The target is RNA polymerase subunit sigma-70, possibly just one domain of it: MQALPLTPLDPLAAVAPEVGHLQRLLDVYGPLLTDHQREACRLRLDEDWSYTELAETFGCTRSGAYDLIRRAFTQLEHYEQRLGHAAELARRDAVEAGLRGRLSRLSAGRV

The starting design is a 74-residue minibinder: SILDSYKLSEEDEELFRQMKEAGVSDETIREKRRQMKYAAAILGDPYAVRKVRMKAKGILREGKEAKEKAAEAA

The predicted pose of the binder on its target:
């Protein structure tokens, strides 16, 4: 049975639904990757390089480029499973944004 | 609409200008600009913005490659 579309009016519904999560993990845990892994992830996740383009640039097969990316993504998810920093930072950012909005309204009211 | 009045960063508007210079269709550019504004203004999610930017950069690179191929064939 196919899953129903979540939001048929959402203009982002077909746009790489898992990429934002991986981009956050790369920001948080990218320093723990090798330079090679980190650059491959950056090209894949921020510039939409195909596995063919990665293979050409890194001098490997398409299967080799896929394995490089897959292992790096698995490693990023492993770090998050053990540490949970990306989820915690996202929660704290949302709370802080709400508090700043309330403080701005209070400050404007005193003027 | 709220999306029409929302202002993207100068950096992201420069990306869309580069897409036009690379021969990307106006329709595609309008779609990506609208998606980015939706991600920023409606969702308020910088990673949703970042993934739209990712796709726009891929489209720009494809456009540059197509333009270079056409110039080589001339």
């Amino acid at each position: 049975m196919q899953a129903l579309p979540l939001t048929p009016l959402d203009p982002l519904a077909a746009v790489a639904p898992e990429v934002g999560h991986l981009q956050r993990l790369l920001d948080v845990y990218g320093p723990l990757l090798t330079d090679h892994q980190r650059e491959a992830c950056r090209l894949r996740l921020d510039e939409d390089w195909s596995y063919t383009e990665l293979a050409e640039t890194f001098g490997c097969t398409r299967s080799g480029a896929y394995d490089l990316i897959r292992r790096a993504f698995t490693q990023l998810e492993h770090y998050e499973q053990r540490l949970g920093h990306a989820a915690e930072l996202a929660r704290r950012d949302a709370v802080e944004a709400g508090l700043r909005g309330r403080l701005s309204r209070l400050s404007a009211g005193r003027v | 609409s709220i999306l029409d009045s929302y202002k993207l960063s100068e950096e992201d508007e420069e990306l869309f200008r580069q897409m036009k210079e690379a021969g990307v269709s106006d329709e595609t550019i309008r779609e990506k600009r609208r998606q980015m504004k939706y991600a920023a203004a409606i969702l308020g999610d910088p990673y949703a913005v970042r993934k739209v930017r990712m796709k726009a950069k891929g489209i720009l690179r494809e456009g540059k490659e197509a333009k270079e191929k056409a110039a080589e064939a001339a």

The site has a nonpolar part and an acidic part. A target loop running from Leu9 to Ala16 offers mostly hydrophobic side chains and leads into a helix bearing Val19, Gly20, Gln23, Arg24 and Asp27. Nearby, the target's Leu45 and Trp49 flank the acidic run of Asp46, Glu47 and Asp48, with Glu53 just beyond.

The binder's second helix meets the loop, placing Gln35 against the target's Leu12 and Tyr38 against Pro11. Its third helix covers the rest with Tyr47, Arg50, Lys51, Met54, Lys55, Lys57 and Arg61. Every structure and binding outcome here is a prediction from computed models, not a measurement. At each step, a script mutates the current lead, meaning the best design so far, and the variant is compared with that lead.

In step 1, the R34F variant of the binder is predicted to lose much of its affinity. Arg34, on the binder's second helix, has no steady contact with the target, yet with phenylalanine there the model cannot place the binder reliably. No lost contact accounts for this, and the starting design remains the lead.

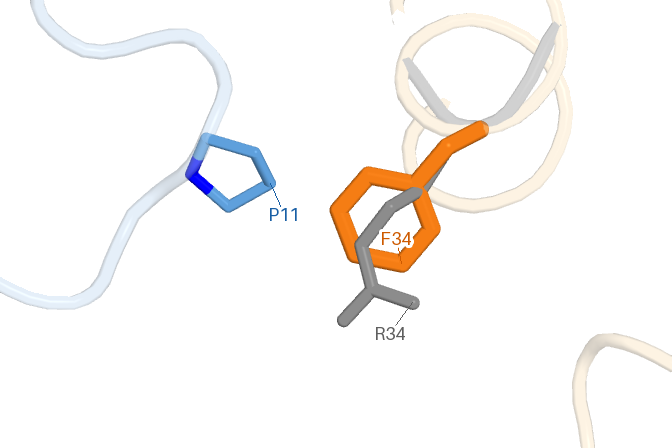
R34F near the target's Pro11, overlaid on the earlier design's pose, with the old side chain gray, the new one orange and target residues blue. Each close-up shows one of several predicted models, with close polar atoms joined by dashes; the description keeps to bonds found in a majority of the models.

Step 2 is R50I. Predicted affinity for the target: much worse. The binder's Arg50, on the third helix, lies against the target's Gln23 and forms salt bridges with both Asp27 and Asp46. Isoleucine is short and uncharged, so it can pair with neither, and no dependable binding arrangement emerges. The likely lesson is that this arginine ties two parts of the site together. The mutation is dropped.

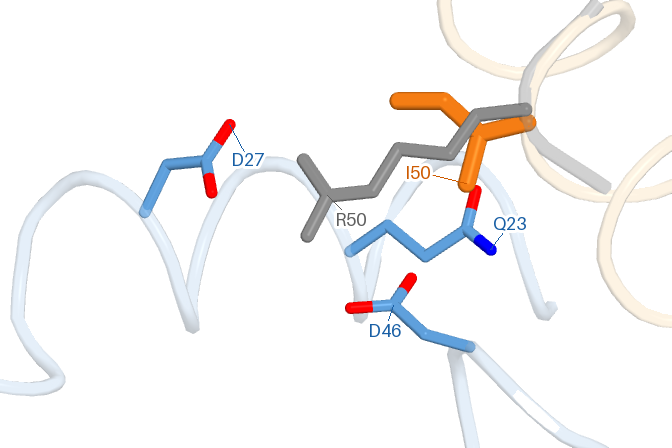
R50I overlaid on the earlier design's pose, with the target's Gln23, Asp27 and Asp46.

In step 3, the E65V variant shows improved predicted binding to the target. Position 65 lies farther along the binder's third helix, and neither glutamate nor valine touches the target consistently, so direct contacts do not explain the gain. One possibility is that removing a negative charge eases the approach to the acidic patch. This variant becomes the current lead.

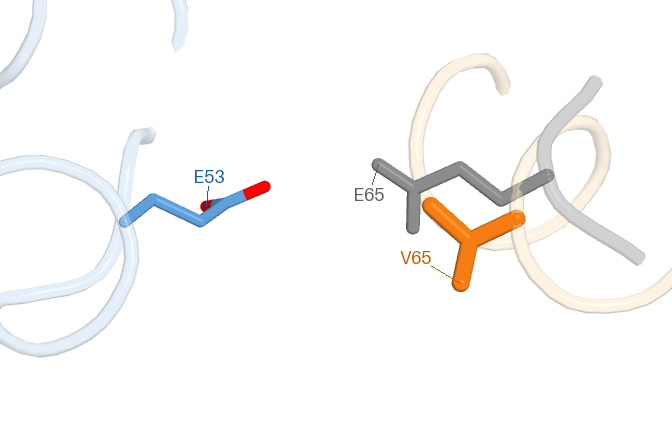
E65V and the target's Glu53.

In step 4, the R34F+K51Q+E62R variant is predicted to gain affinity. The binder's Phe34 now rests on the target's Leu9 and Pro11, good partners for an aromatic ring. Gln51 keeps the lysine's contacts with Val15 and Val19, but its hydrogen bond goes to the backbone of Ala16 instead of Val15. Arg62 forms a salt bridge with Asp48, where glutamate had no steady partner. Elsewhere, the binder's Gln35 moves from Leu12 to Pro11, Ala48 meets Val15, Met54 reaches Glu47, and Tyr47 leaves Gly20.

All three mutations are carried forward, though none can be credited individually. R34F fared badly alone in step 1, so its effect appears to depend on the surrounding sequence.

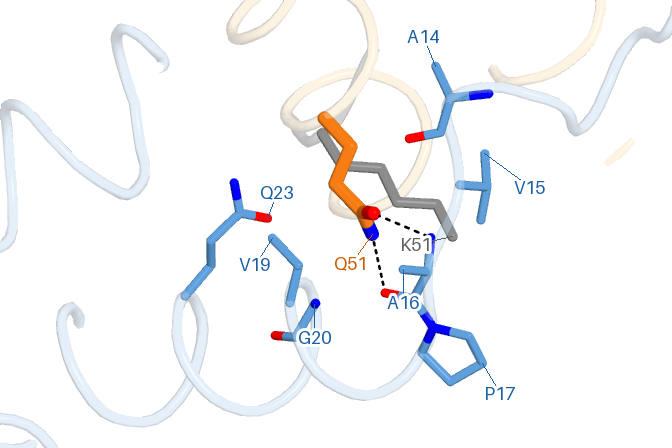
K51Q beside the target's Val15, Ala16, Val19 and neighboring residues.

Step 5 is M54N. Predicted affinity: sharply reduced. The binder's Met54 spreads across the target's Val19, Leu45, Asp46, Glu47 and Asp48. Asparagine retains contact with Asp46 and hydrogen-bonds to the backbone of Leu45, but gives up the rest. New salt bridges from the binder's Lys57 to Glu47 and Arg62 to Glu53 do not rescue it. A polar amide may be costly to bury here, and asparagine is also a poor helix former. The lead keeps its methionine.

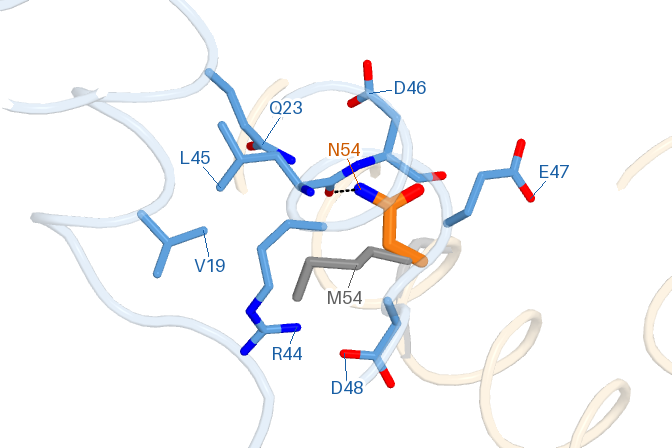
M54N with the target's Val19, Gln23 and the stretch from Arg44 to Asp48.

In step 6, the K7Q variant shows essentially unchanged predicted binding. Position 7 sits in a loop near the binder's N-terminus, and neither side chain engages the target, which fits the neutral result. The current lead stays.

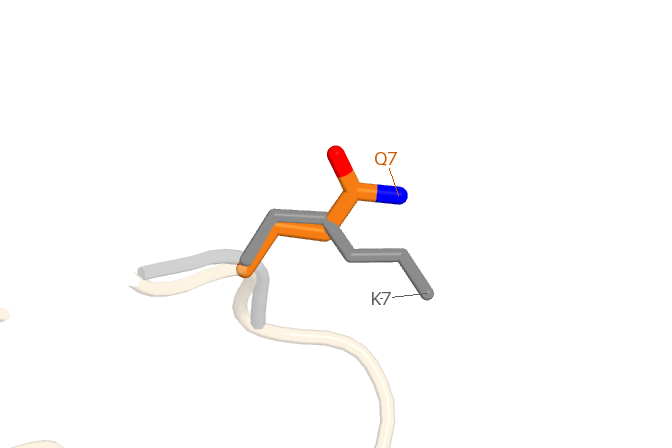
K7Q, with no target residue close enough to be drawn.

In step 7, the A48V variant is predicted to lose affinity. The binder's Ala48, on the third helix, touches the target's Val15, and valine touches the same residue without finding another partner. The binder's Arg50 adds a hydrogen bond to the backbone of Gln23, so the contacts alone do not explain the decline. A branched side chain may crowd this spot or suit the helix less well. Alanine is retained.

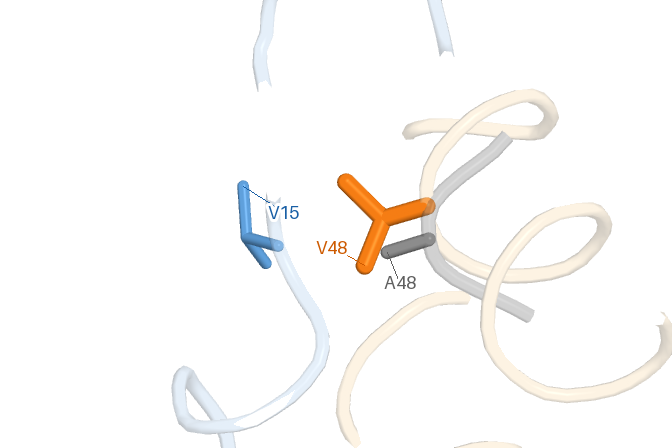
A48V next to the target's Val15.

Step 8 is R50N. Modeled affinity: far lower. Asparagine can form hydrogen bonds, but it lacks the reach and charge with which the binder's Arg50 spans the target's Asp27 and Asp46. As with isoleucine, the binder's placement becomes uncertain. Polarity alone seems insufficient here, and arginine stays.

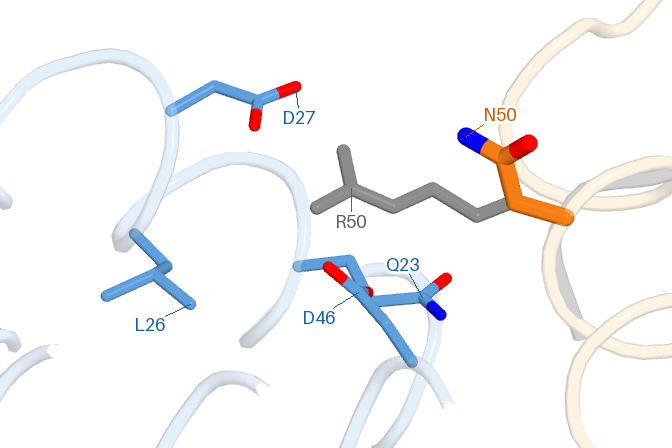
R50N with the target's Gln23, Leu26, Asp27 and Asp46.

In step 9, the Q51P+G58R+R62D variant shows greatly reduced predicted binding. The model yields no trustworthy complex, so the explanation must be inferred from the lead. Proline is likely to disturb the binder's third helix, and it cannot donate Gln51's hydrogen bond to the target's Ala16. Arginine adds bulk where Gly58 only grazes Glu47 and Asp48. Aspartate at 62 replaces a salt bridge to Asp48 with a like charge. Any of these could be responsible, and none is kept.

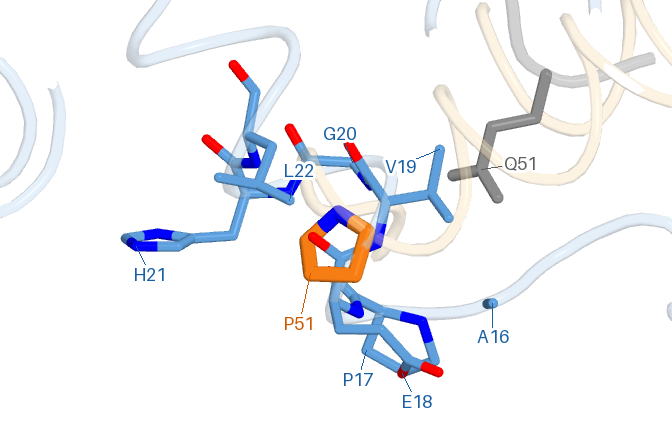
Q51P overlaid on the earlier design's pose, with target residues Ala16 through Leu22.

In step 10, the M54A variant is predicted to gain affinity. Alanine touches only the target's Asp46 and Glu47, giving up methionine's contacts with Val19, Leu45 and Asp48. Meanwhile, the binder's Lys55 reaches Ala14, and Arg62 adds a salt bridge to Glu53. A small side chain may let the helix settle more comfortably against the target.

This also suggests that asparagine's trouble in step 5 was more than lost packing. Methionine and alanine are both nonpolar and favor helices, while asparagine has neither property. M54A joins the current lead.

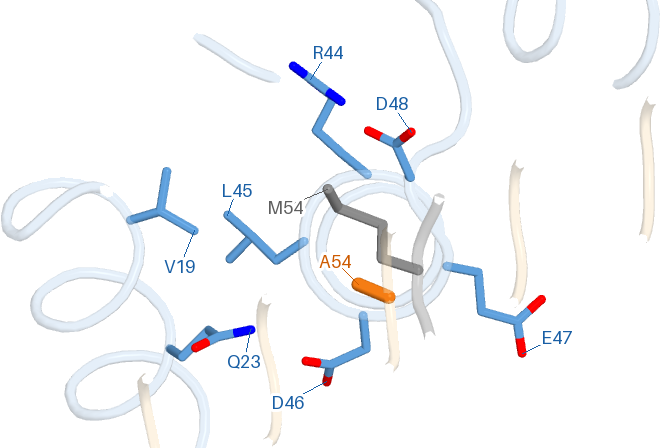
M54A with the target's Val19, Gln23 and residues Arg44 to Asp48.

Step 11 is K55A+R61W+R62Y. Predicted affinity: much worse. In the lead, the binder's Lys55 pairs with the target's Asp48, and Arg62 pairs with Asp48 and Glu53. Arg61 forms a salt bridge with Glu53, lies against Trp49 and hydrogen-bonds to the backbone of Glu47 and Asp48. The variant removes all three positive charges and has no well-defined place on the target. Alanine and two aromatic rings are apparently poor substitutes on so acidic a surface, and the lead is unchanged.

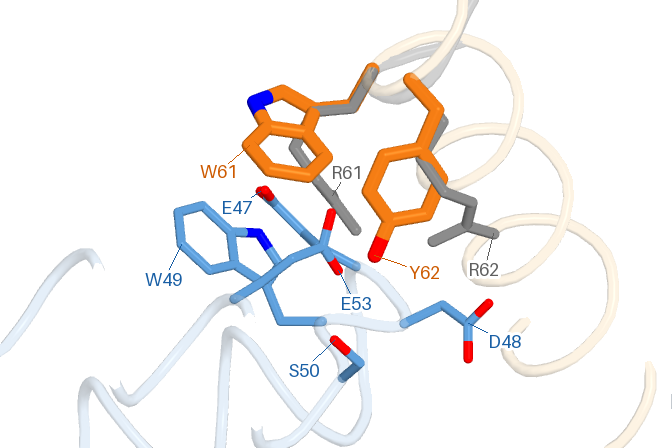
R61W and R62Y overlaid on the earlier design's pose, with the target's Glu47, Asp48, Trp49 and Glu53.

In step 12, the I2V+F34T+R61K variant shows reduced predicted binding. Near the binder's N-terminus, Val2 loses only a glancing contact with the target's Ser104. Thr34 gives up the packing on Leu9 and Pro11. Lys61 preserves the Trp49 contact and the Glu53 salt bridge, but not the two backbone hydrogen bonds, for which arginine's broad guanidinium group is better equipped. New backbone hydrogen bonds from the binder's Gly58 and Arg62 do not make up the difference. The changes at 34 and 61 are both plausible causes, and the set is discarded.

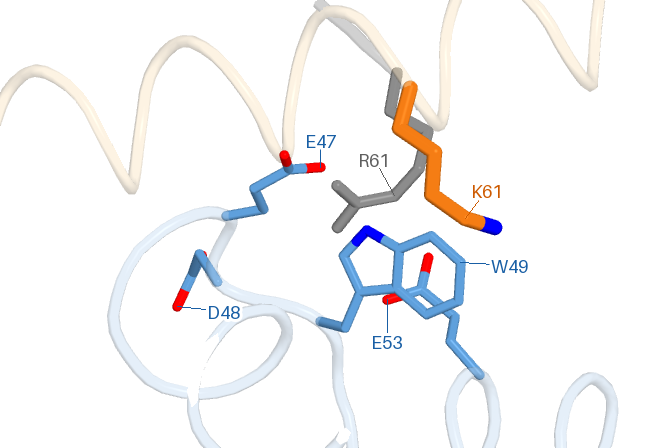
R61K with the target's Glu47, Asp48, Trp49 and Glu53.

In step 13, the K57V variant is predicted to keep about the same affinity. The binder's Lys57 leans on the target's Glu47 without a steady salt bridge, and valine supplies similar packing, although Ala54 loses its own contact with Glu47. This particular charge seems dispensable. With no clear gain, the lead keeps lysine.

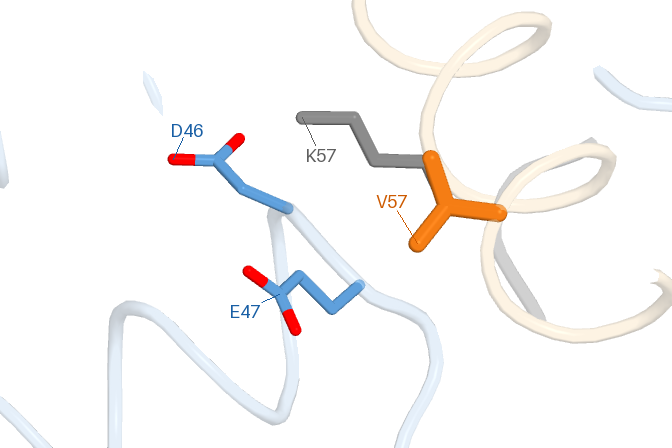
K57V beside the target's Asp46 and Glu47.

Step 14 is R50K+Q51R+K55R. Predicted affinity: worse. The binder's Lys50 maintains both salt bridges, to the target's Asp27 and Asp46. Arg55 still pairs with Asp48 but loses Ala14. Arg51 spreads over Leu12, Val15, Pro17, Val19 and Gly20, and trades the backbone hydrogen bond with Ala16 for one with Val15. On the second helix, the binder's Glu31 and Phe34 both leave Leu9, and Gln35 loses a hydrogen bond to the backbone of Asp10. The bulkier Arg51 may displace the target's loop, though this step cannot isolate it. The lead stands.

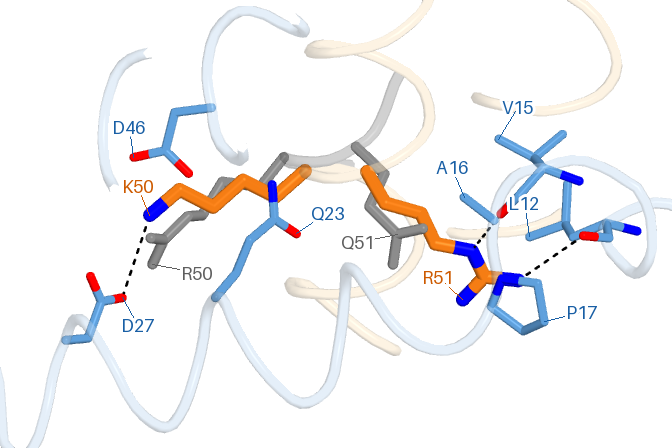
Q51R and R50K with the target's Leu12, Val15, Ala16, Pro17, Gln23, Asp27 and Asp46.

In step 15, the R30H variant shows little change in predicted binding. The binder's Arg30, on the second helix, only brushes the target's Leu9, while histidine rests on Leu4. Exchanging one peripheral contact for another seems to matter little, and the mutation is not adopted.

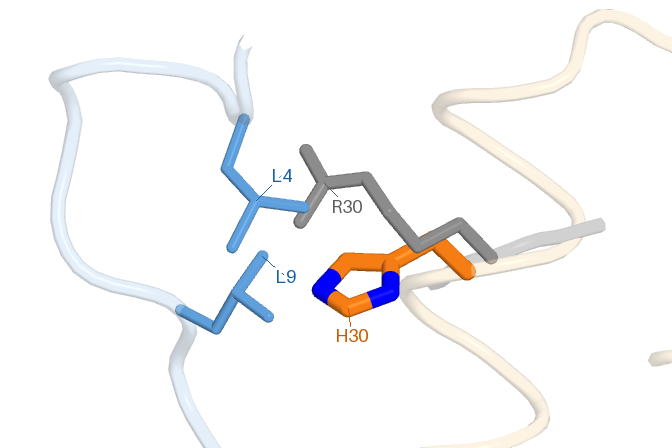
R30H near the target's Leu4 and Leu9.

In step 16, the A48V variant, now built on the lead containing Ala54, is predicted to lose affinity. Valine again touches the target's Val15. This time, the binder's Glu31 and Phe34 lose Leu9, and Gln35 loses its hydrogen bond to Asp10. The same outcome in two backgrounds supports the idea that valine fits poorly here, so alanine stays.

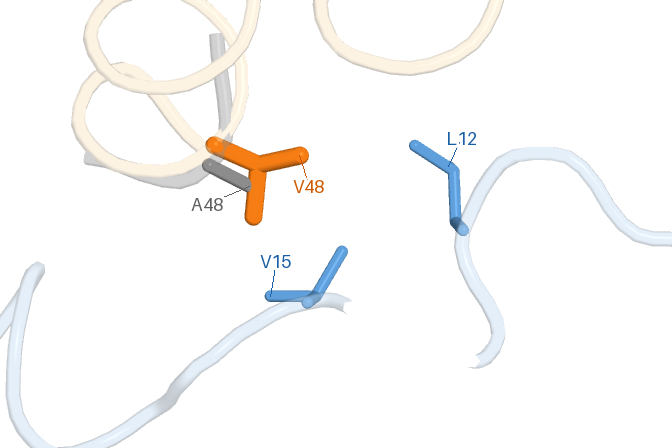
A48V with the target's Leu12 and Val15.

Step 17 is R30A+Y38F+Q51H. Computed affinity: markedly worse. The binder's Ala30 gives up a marginal contact with the target's Leu9, and Phe38 packs against Pro11 as tyrosine does. His51 touches Ala16 and Val19 but loses Val15 and the backbone hydrogen bond. The binder's Gln35 also comes away from Asp10 and Pro11, and Glu31 from Leu9. A rigid ring at 51 may fit the loop less well than flexible glutamine, but the other mutations could contribute. None is carried forward.

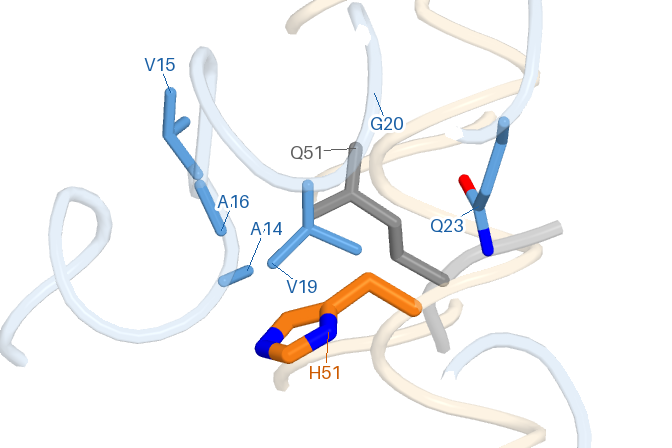
Q51H among the target's Ala14, Val15, Ala16, Val19, Gly20 and Gln23.

In step 18, the F34P+Q35H+K55M variant shows weaker predicted binding. The binder's Pro34 loses the target's Leu9 and Pro11, and may bend the second helix. His35 retains Pro11 but not the hydrogen bond to Asp10. Met55, lacking a charge, loses the salt bridge to Asp48 along with the Ala14 contact. Both the loop and the acidic patch lose partners, so the blame cannot be divided. The current lead remains.

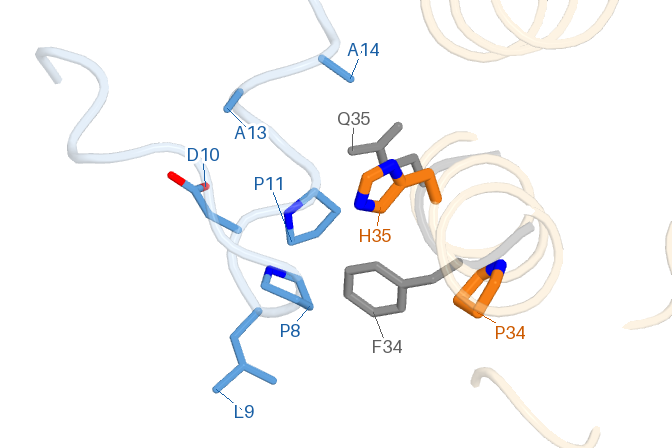
Q35H and F34P beside the target's Leu9, Asp10, Pro11 and neighboring residues.

In step 19, the R50K+A54M+R61A variant is predicted to lose a great deal of affinity. The model finds no convincing way to seat the binder. Lysine at 50 held its salt bridges in step 14, and methionine at 54 belonged to earlier leads. Suspicion therefore falls on Ala61, which cannot reproduce arginine's network with the target's Glu47, Asp48, Trp49 and Glu53, although the combination may matter too. The variant is set aside.

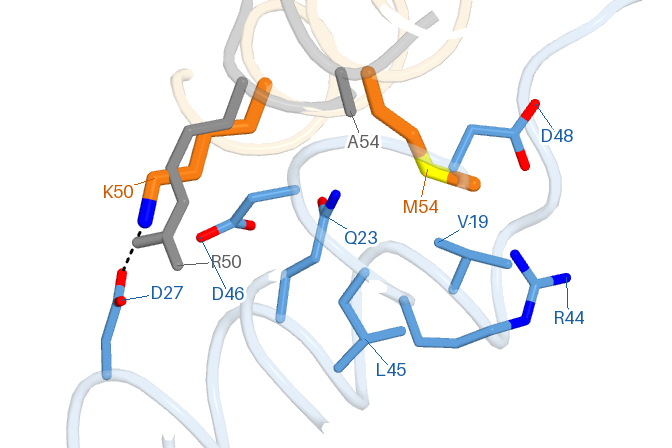
A54M and R50K overlaid on the earlier design's pose, with the target's Val19, Gln23, Asp27, Leu45, Asp46 and Asp48.

The best design overall is the lead from step 10, carrying R34F+K51Q+M54A+E62R+E65V. It has a confidently modeled interface and is predicted to bind far better than the starting design: SILDSYKLSEEDEELFRQMKEAGVSDETIREKRFQMKYAAAILGDPYAVRQVRAKAKGILRRGKVAKEKAAEAA

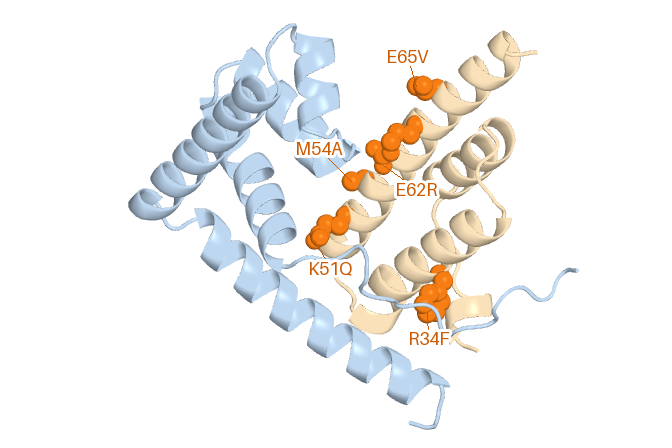
The final complex, with the target pale blue, the binder pale orange and side chains that differ from the start shown as orange spheres.

For this target, the predictions favor long, positively charged side chains facing the acidic residues. The binder's Arg50 bridges the target's Asp27 and Asp46, and it has the clearest individual support. The binder's Lys55, Arg61 and Arg62 cover Asp48 and Glu53, with Arg61 also engaging the backbone and Trp49, though the evidence for these three comes from combined mutations. Tyr47, never mutated, packs against the target's Gln23 and Arg24 and hydrogen-bonds to Asp27.

Along the target's nonpolar loop, the favored design places the binder's Phe34 and Tyr38 against Pro11, with Phe34 also covering Leu9. Glutamines at 35 and 51 hydrogen-bond to the loop's backbone. Small, helix-friendly alanine does best among the residues tried at 48 and 54, whereas positions 7, 30 and 57 tolerate the substitutions tested.

The predictions argue against short, uncharged residues at 50, valine at 48 and asparagine at 54. Less directly, they discourage proline in the contacting helices, acidic residues at 62 or 65, and changes that loosen the binder's hold on the target's Leu9, Asp10 and Pro11.